# Mutating a nanobody against a TetR regulator

The starting design is a nanobody that lies across several helices and an adjoining loop of its target, a TetR regulatory protein from Nitrobacteraceae. All the structures here are predictions, and every verdict on binding is computed from their interfaces, not measured.

Target: MIAKSRRTRTASQTRQAKPARENRAADKRPALSGDRRQALISEAARLFGNKGYENTSMRDIAAAVGILPGSLYHHFSSKEELFVAVYSFAVSQSVDAVTAAIEPRSAPWIRLEAACIAHMQSLLDKSRFAAVLVSHLSVSGLPEQVVALRDSYEAVFKDLIAELPLPAGTDRRIFRLGLLGSMNWAITWYRPGGETPASIARKLLNAIRRD

Starting nanobody: EVQLVESGGGLVQPGGSLRLSCAASGFIFSIHGMYWVRQAPGKGLEWVATIFAFDGVTYYVDSVKGRFTISRDNAKKSLYLQMNSLRAEDTAVYYCARPKPGILFLTEENLGRLYRGQGTLVTVSS

The predicted pose of the binder on its target:
Amino acid sequence: MIAKSRRTRTASQTRQAKPARENRAADKRPALSGDRRQALISEAARLFGNKGYENTSMRDIAAAVGILPGSLYHHFSSKEELFVAVYSFAVSQSVDAVTAAIEPRSAPWIRLEAACIAHMQSLLDKSRFAAVLVSHLSVSGLPEQVVALRDSYEAVFKDLIAELPLPAGTDRRIFRLGLLGSMNWAITWYRPGGETPASIARKLLNAIRRD
Amino acid sequence: EVQLVESGGGLVQPGGSLRLSCAASGFIFSIHGMYWVRQAPGKGLEWVATIFAFDGVTYYVDSVKGRFTISRDNAKKSLYLQMNSLRAEDTAVYYCARPKPGILFLTEENLGRLYRGQGTLVTVSS
Repeated sequence: MIAKSRRTRTASQTRQAKPARENRAADKRPALSGDRRQALISEAARLFGNKGYENTSMRDIAAAVGILPGSLYHHFSSKEELFVAVYSFAVSQSVDAVTAAIEPRSAPWIRLEAACIAHMQSLLDKSRFAAVLVSHLSVSGLPEQVVALRDSYEAVFKDLIAELPLPAGTDRRIFRLGLLGSMNWAITWYRPGGETPASIARKLLNAIRRD
Repeated sequence: EVQLVESGGGLVQPGGSLRLSCAASGFIFSIHGMYWVRQAPGKGLEWVATIFAFDGVTYYVDSVKGRFTISRDNAKKSLYLQMNSLRAEDTAVYYCARPKPGILFLTEENLGRLYRGQGTLVTVSS
């Protein structure tokens, strides 16, 4: 059975069939909101985070959600369009996590530490959702939306570092780039089961902190 | 802190229209998907509409499709709900909302885990 996407007709509720029914057990019951689109974004985030953007095809994503590739194109016209949606989600989740971690704290170094811990927990999470933020961005011609989203996330750290009582003459931009770079590199060497993401974040921050 | 302030509710006759507004502050509005939810007297929360941050794609509960329009203005950090052809069953307190951290999808189980404002009352009555 093949269910068509709602976008192909004004006749409501039409959907395309998938070999393995996804976790939409009640296909006659109205989904809360855009549940198919959200499932596509969520699975794409996992695949982009685990395999990398270039190694993930639209066919791979469709298979992971259990739909035909043609059905995927009703929601997203290209892999780039889907990536931008995934990136937007990853940024919003990561900003929320960092903001929640820093909110109850007032001391500048403690706030930055909390942000680093939240960043590392998100980055190294099993879902790999935030790994998208660091994947693969030497691609020239990044969409303006992706650049703006990245700038929004980096601005959180820029503001935190502006609060620090660093020695006069310290290049705060380089401090930020070095800190983020060292944390982001953990995705290449991190192994679950040993040291926690929080412990790694503390150690990386302590390595650059000079009192 | 996340702050959401709804306005524009009131008393309206069946078939009438209202436009709800929501002013957002304390978070980066432009990167978050936004929602309208409502609570009829004596009932639980019901999801009404969604607008996604990135592409502005919108979704509506079936009972309001074709009558309600969700929109946003990122520059003004504002969310809107244009409600046309109002019916008695639309009577509710309407809340502007966004999910708390860690919520990837709104489901019936997690509607209570939203940041939301105080709400604005819409009464549809003869």

Numbering runs sequentially along each chain, with no antibody scheme. In CDR1, I31 and H32 sit against the target helix carrying S92, V95 and D96. In CDR2, F52, D55 and Y59 gather around the target's R37, while F54 reaches its V84 and Q145. CDR3 spans the site, with salt bridges from R98 to the target's D96 and from E108 to its R29.

## Round 1: I to N at position 31

The binder's I31 rests against the target's V91, S92, V95 and L149. What happens when it becomes a polar asparagine?

The mutation is predicted to be tolerated, and the starting design remains the running best. N31 only grazes the patch, but the pose shifts and contacts are traded elsewhere, including a new hydrogen bond from the binder's Y35 to the target's D35. That may offset the lost packing.

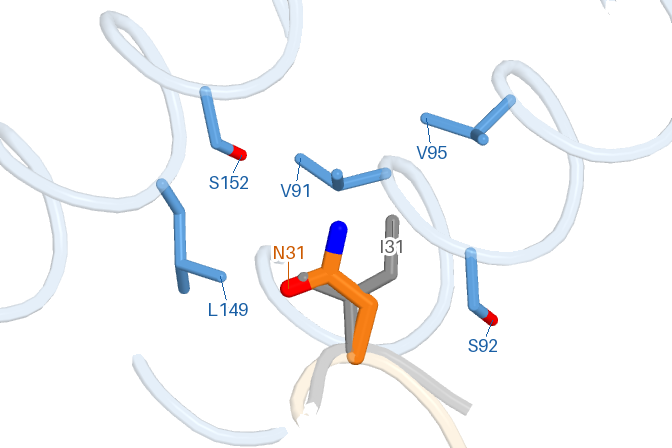
I to N at position 31 near the target's V91, S92, V95 and L149, with the old side chain gray, the new one orange and target residues blue. Only one of the repeated predictions is pictured each time, with dashes for its possible hydrogen bonds; the text counts only contacts that most of the models share.

## Round 2: Y to H at position 59

Y59 in CDR2 lies against the target's S33, G34 and R37. How does a smaller ring fare there?

Histidine comes out behind in the prediction. The variant has no reliable pose to inspect, but it may cover less of this surface than tyrosine does.

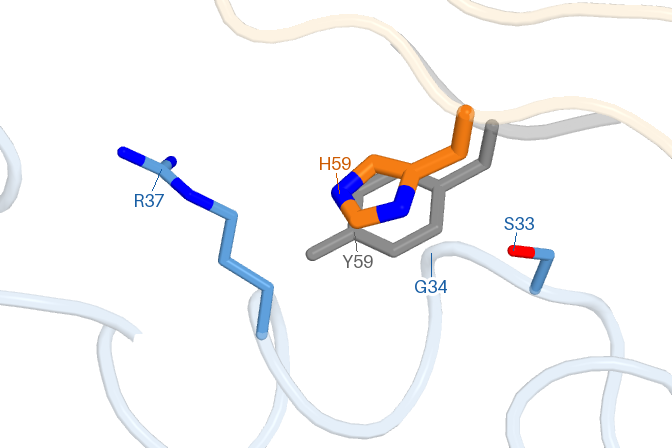
Y to H at position 59, with the target's S33, G34 and R37.

## Round 3: I to V at position 28

The binder's I28 just brushes the target's V95 and S152. Does trimming one carbon matter?

The trim is predicted to be damaging, and the nanobody's placement becomes uncertain. Such light original contacts do not explain the result.

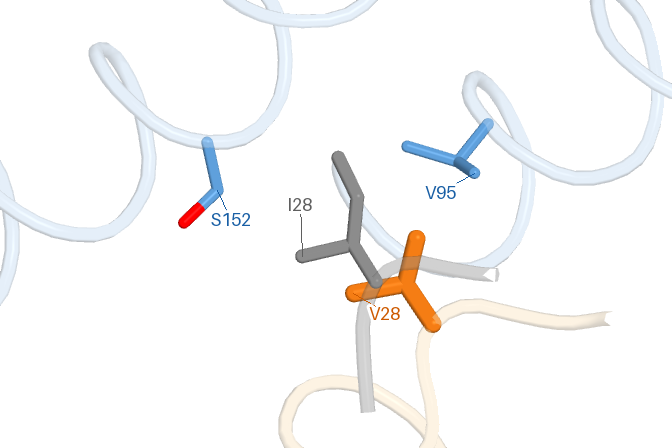
I to V at position 28, beside the target's V95 and S152.

## Round 4: R to K at position 98

R98 in CDR3 forms a salt bridge with the target's D96. What does lysine do in its place?

The prediction comes out about level, so the running best keeps arginine. The pose shifts, yet K98 still pairs with D96, suggesting that either positive side chain can serve.

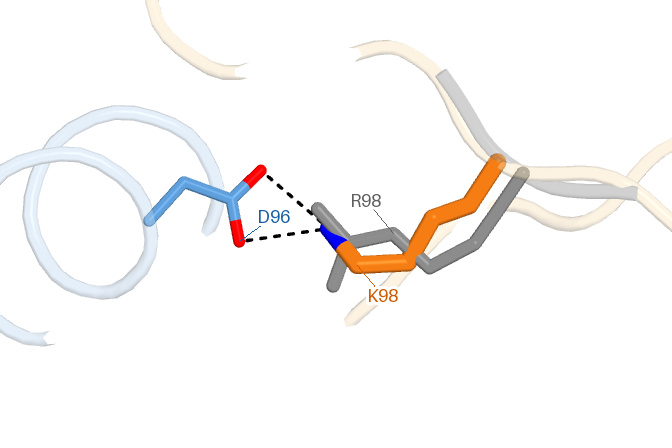
R to K at position 98, with the target's D96.

## Round 5: I to D at position 31

What if the binder's I31, next to the target's V91, S92, V95 and L149, becomes a negatively charged aspartate?

This variant falls far behind in the prediction and has no dependable pose. Aspartate is close in shape to the tolerated asparagine, so the likely cost is pulling a charge out of water and onto a mostly nonpolar patch.

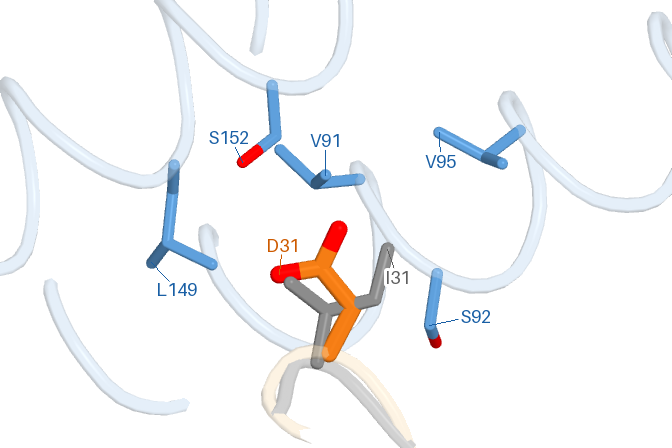
I to D at position 31, laid onto the earlier design's pose near the target's V91, S92, V95 and L149.

## Round 6: I to Y at position 31

How does a large aromatic tyrosine compare with the binder's I31 on that same target patch around V95 and L149?

It is predicted to be damaging. No clear pose emerges, though the ring is plausibly too bulky for the space isoleucine occupies.

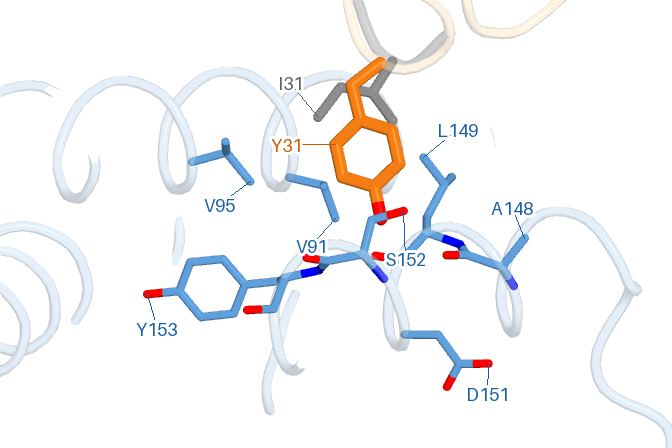
I to Y at position 31, overlaid on the earlier design's pose among the target's V91, V95, L149 and Y153.

## Round 7: Y to E at position 35

The binder's Y35 has no consistent contact with the target. What follows from making it glutamate?

The design comes out behind in the prediction, without a settled pose. Direct contacts offer no explanation, although tyrosine might help support the nanobody's own loops.

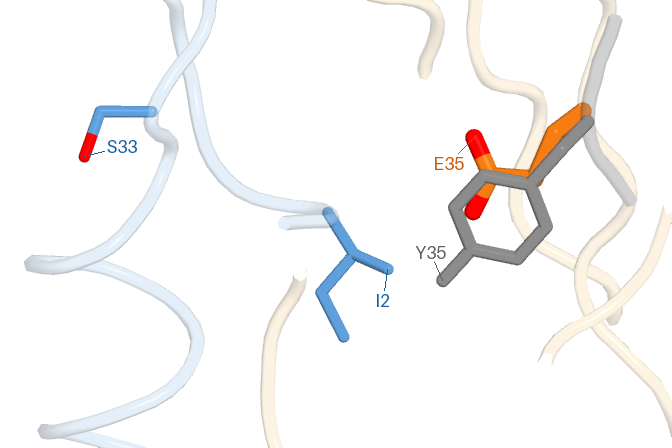
Y to E at position 35, with the target's I2 and S33.

## Round 8: I to Q at position 31

Glutamine is one carbon longer than asparagine. How does it do where the binder's I31 meets the target's V91, S92, V95 and L149?

The prediction puts it behind the running best and leaves its placement unresolved. Since asparagine is tolerated, polarity alone is an unlikely cause, and the longer amide may be harder to accommodate.

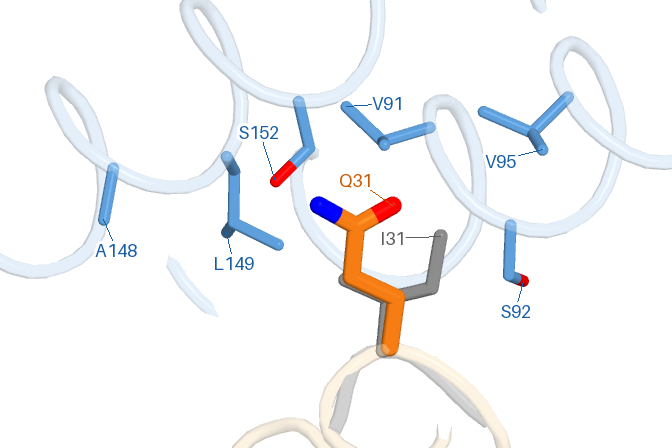
I to Q at position 31, laid onto the earlier design's pose beside the target's V91, S92, V95 and L149.

## Round 9: F to P at position 52

F52 in CDR2 leans on the target's R37 and Q38. What is the effect of proline here?

Proline is predicted to be damaging, and there is no trustworthy pose. It removes the aromatic face and constrains the backbone, either of which could be responsible.

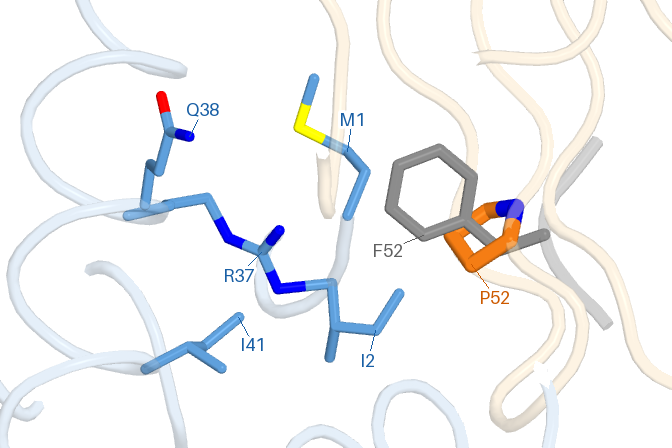
F to P at position 52, near the target's R37, Q38 and I41.

## Round 10: R to F at position 98

What happens when the binder's R98, the salt-bridge partner of the target's D96, becomes phenylalanine?

The mutation is predicted to be severely damaging, with no convincing placement. A nonpolar ring cannot form the bridge, and together with the lysine result this points to a need for positive charge.

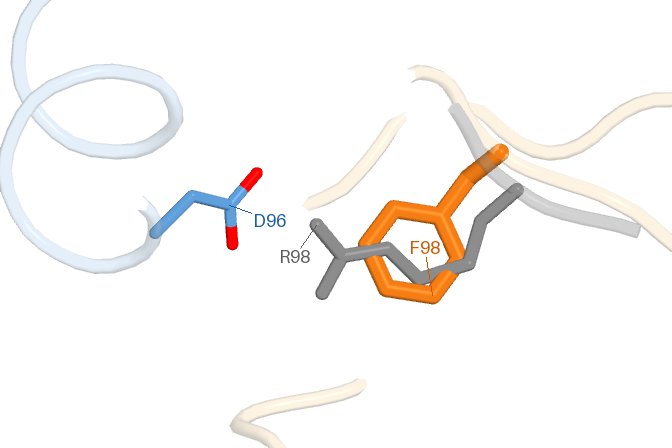
R to F at position 98, with the target's D96.

## Round 11: F to Y at position 52

The binder's F52 presents a plain ring to the target's R37 and Q38. What does adding a hydroxyl do?

Tyrosine comes out ahead in the prediction, and this variant becomes the running best. In a shifted pose, Y52 still lies against R37 and now hydrogen-bonds to Q38. The gain probably comes from adding a polar contact while keeping the ring's packing.

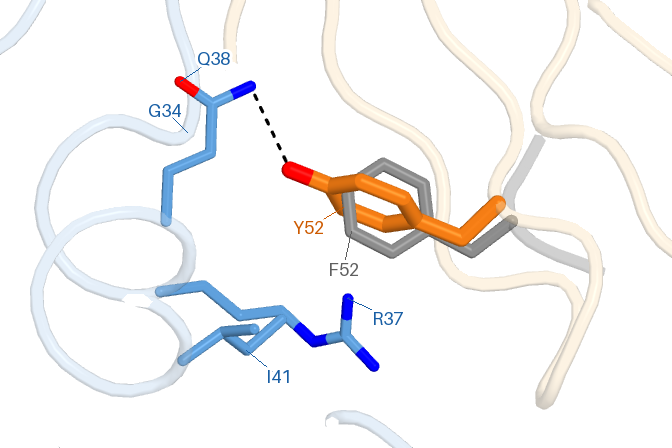
F to Y at position 52, among the target's G34, R37, Q38 and I41.

## Round 12: H to Y at position 32

With Y52 in place, the binder's H32 touches the target's S92 and hydrogen-bonds to its D96. How does tyrosine compare?

It is predicted to be strongly advantageous and joins Y52 in the running best. The pose shifts, and Y32 keeps a hydrogen bond to D96, adds one to the backbone of S92 and packs against both residues. Its longer reach likely lets it engage this helix more fully.

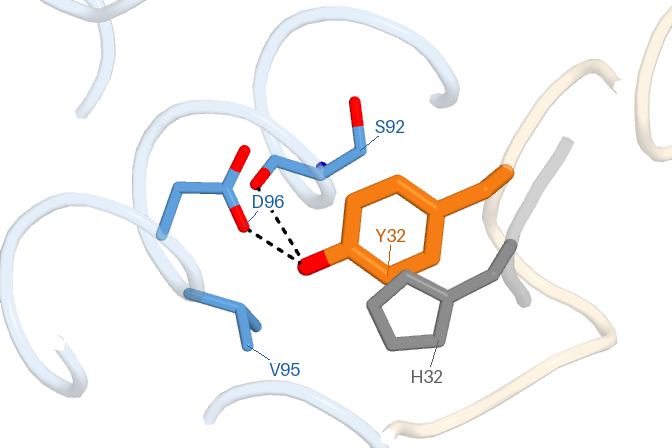
H to Y at position 32, with the target's S92, V95 and D96.

## Round 13: Y to W at position 59

In the running best, the binder's Y59 rests on the target's R37. What does the larger tryptophan change?

This variant comes out behind in the prediction. W59 contacts the target's G34 and H75 instead of R37, and the binder's L104 loses its packing against the target's S42 and F129. The bigger ring seems to shift the nanobody at the expense of CDR3.

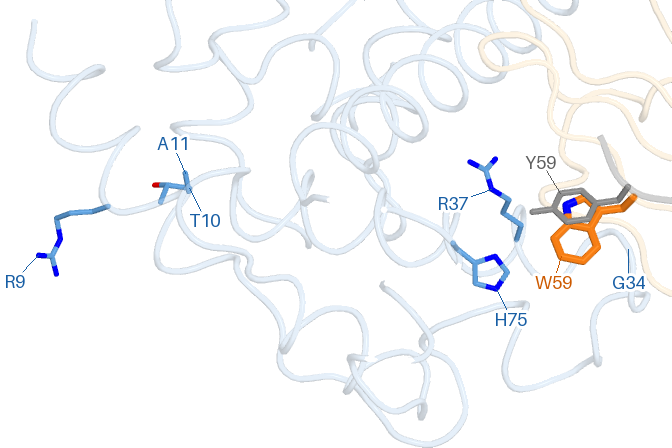
Y to W at position 59, near the target's G34, R37 and H75.

## Round 14: I to P at position 103

I103 in CDR3 now makes only glancing contact with the target's Q93. How does the loop respond to proline?

The prediction places it far behind, with no reliable pose. So slight a contact does not account for this. Proline may distort the loop that positions the binder's L104, F105 and L106.

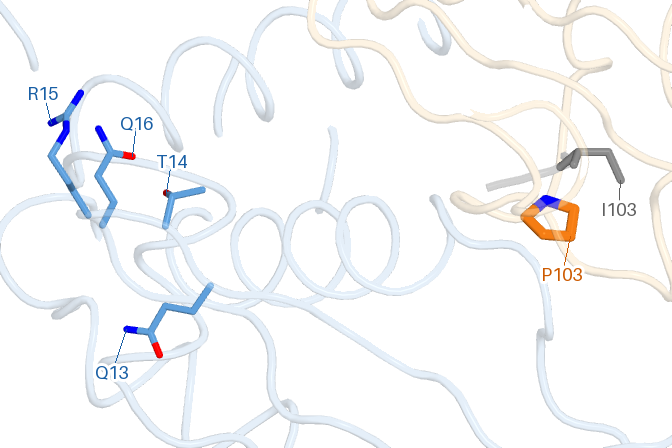
I to P at position 103, with the target's Q13, T14, R15 and Q16.

## Round 15: Y to L at position 52

The binder's Y52 now lies against the target's R37 and Q38 and hydrogen-bonds to the backbone of Q38. What happens with leucine?

Leucine is predicted to be highly damaging. L52 merely skims the target's R37 and F89. The shifted pose gains some contacts, but the binder's W47, L104 and F105 each lose one. As with proline, the missing aromatic ring is a likely cause, here compounded by the lost hydrogen bond.

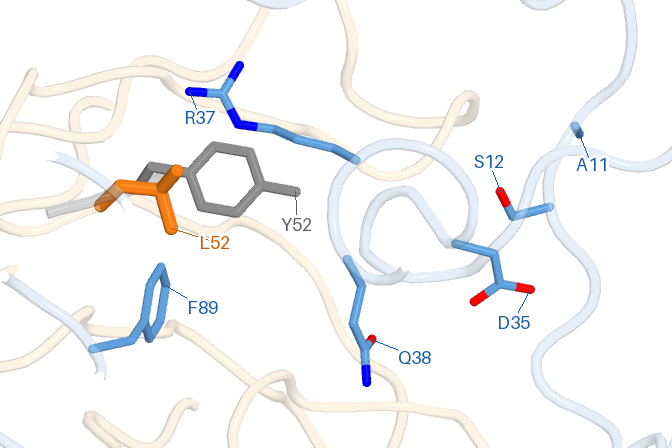
Y to L at position 52, near the target's R37, Q38 and F89.

## The final design: F to Y at position 52 and H to Y at position 32

The overall best is the design from round 12. It comes out far ahead of the start in the prediction, although confidence in its modelled interface is only moderate.

Final nanobody: EVQLVESGGGLVQPGGSLRLSCAASGFIFSIYGMYWVRQAPGKGLEWVATIYAFDGVTYYVDSVKGRFTISRDNAKKSLYLQMNSLRAEDTAVYYCARPKPGILFLTEENLGRLYRGQGTLVTVSS

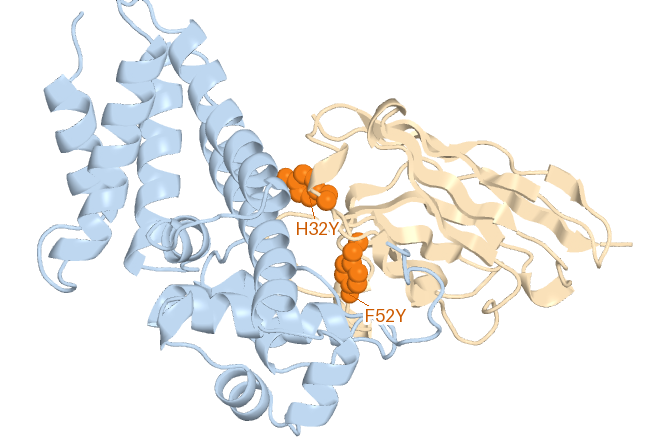
The final complex, with the target pale blue, the binder pale orange and the mutated Y32 and Y52 side chains as orange spheres.

## What this target wants from a binder

The predictions favor tyrosines that both pack and hydrogen-bond: one at binder position 32 against the target's S92 and D96, and one at position 52 against its R37 and Q38. They also favor a positive charge at position 98, arginine or lysine, to pair with D96. Facing the target's V95 and L149, position 31 does best with a compact, uncharged side chain such as isoleucine or asparagine. At position 59, beside the target's R37, tyrosine is preferred to histidine or tryptophan.

In the final model, the binder's W47, F54, D55 and the CDR3 stretch from L104 to E109 also carry contacts, though no round tests them.

The predictions argue most strongly against aspartate at position 31, phenylalanine at 98, leucine at 52 and proline at 103. They also disfavor tyrosine or glutamine at 31 and proline at 52. Sparse contact is no guarantee that a residue is free to change, since the mutations tried at the binder's I28, Y35 and I103 are all predicted to be damaging.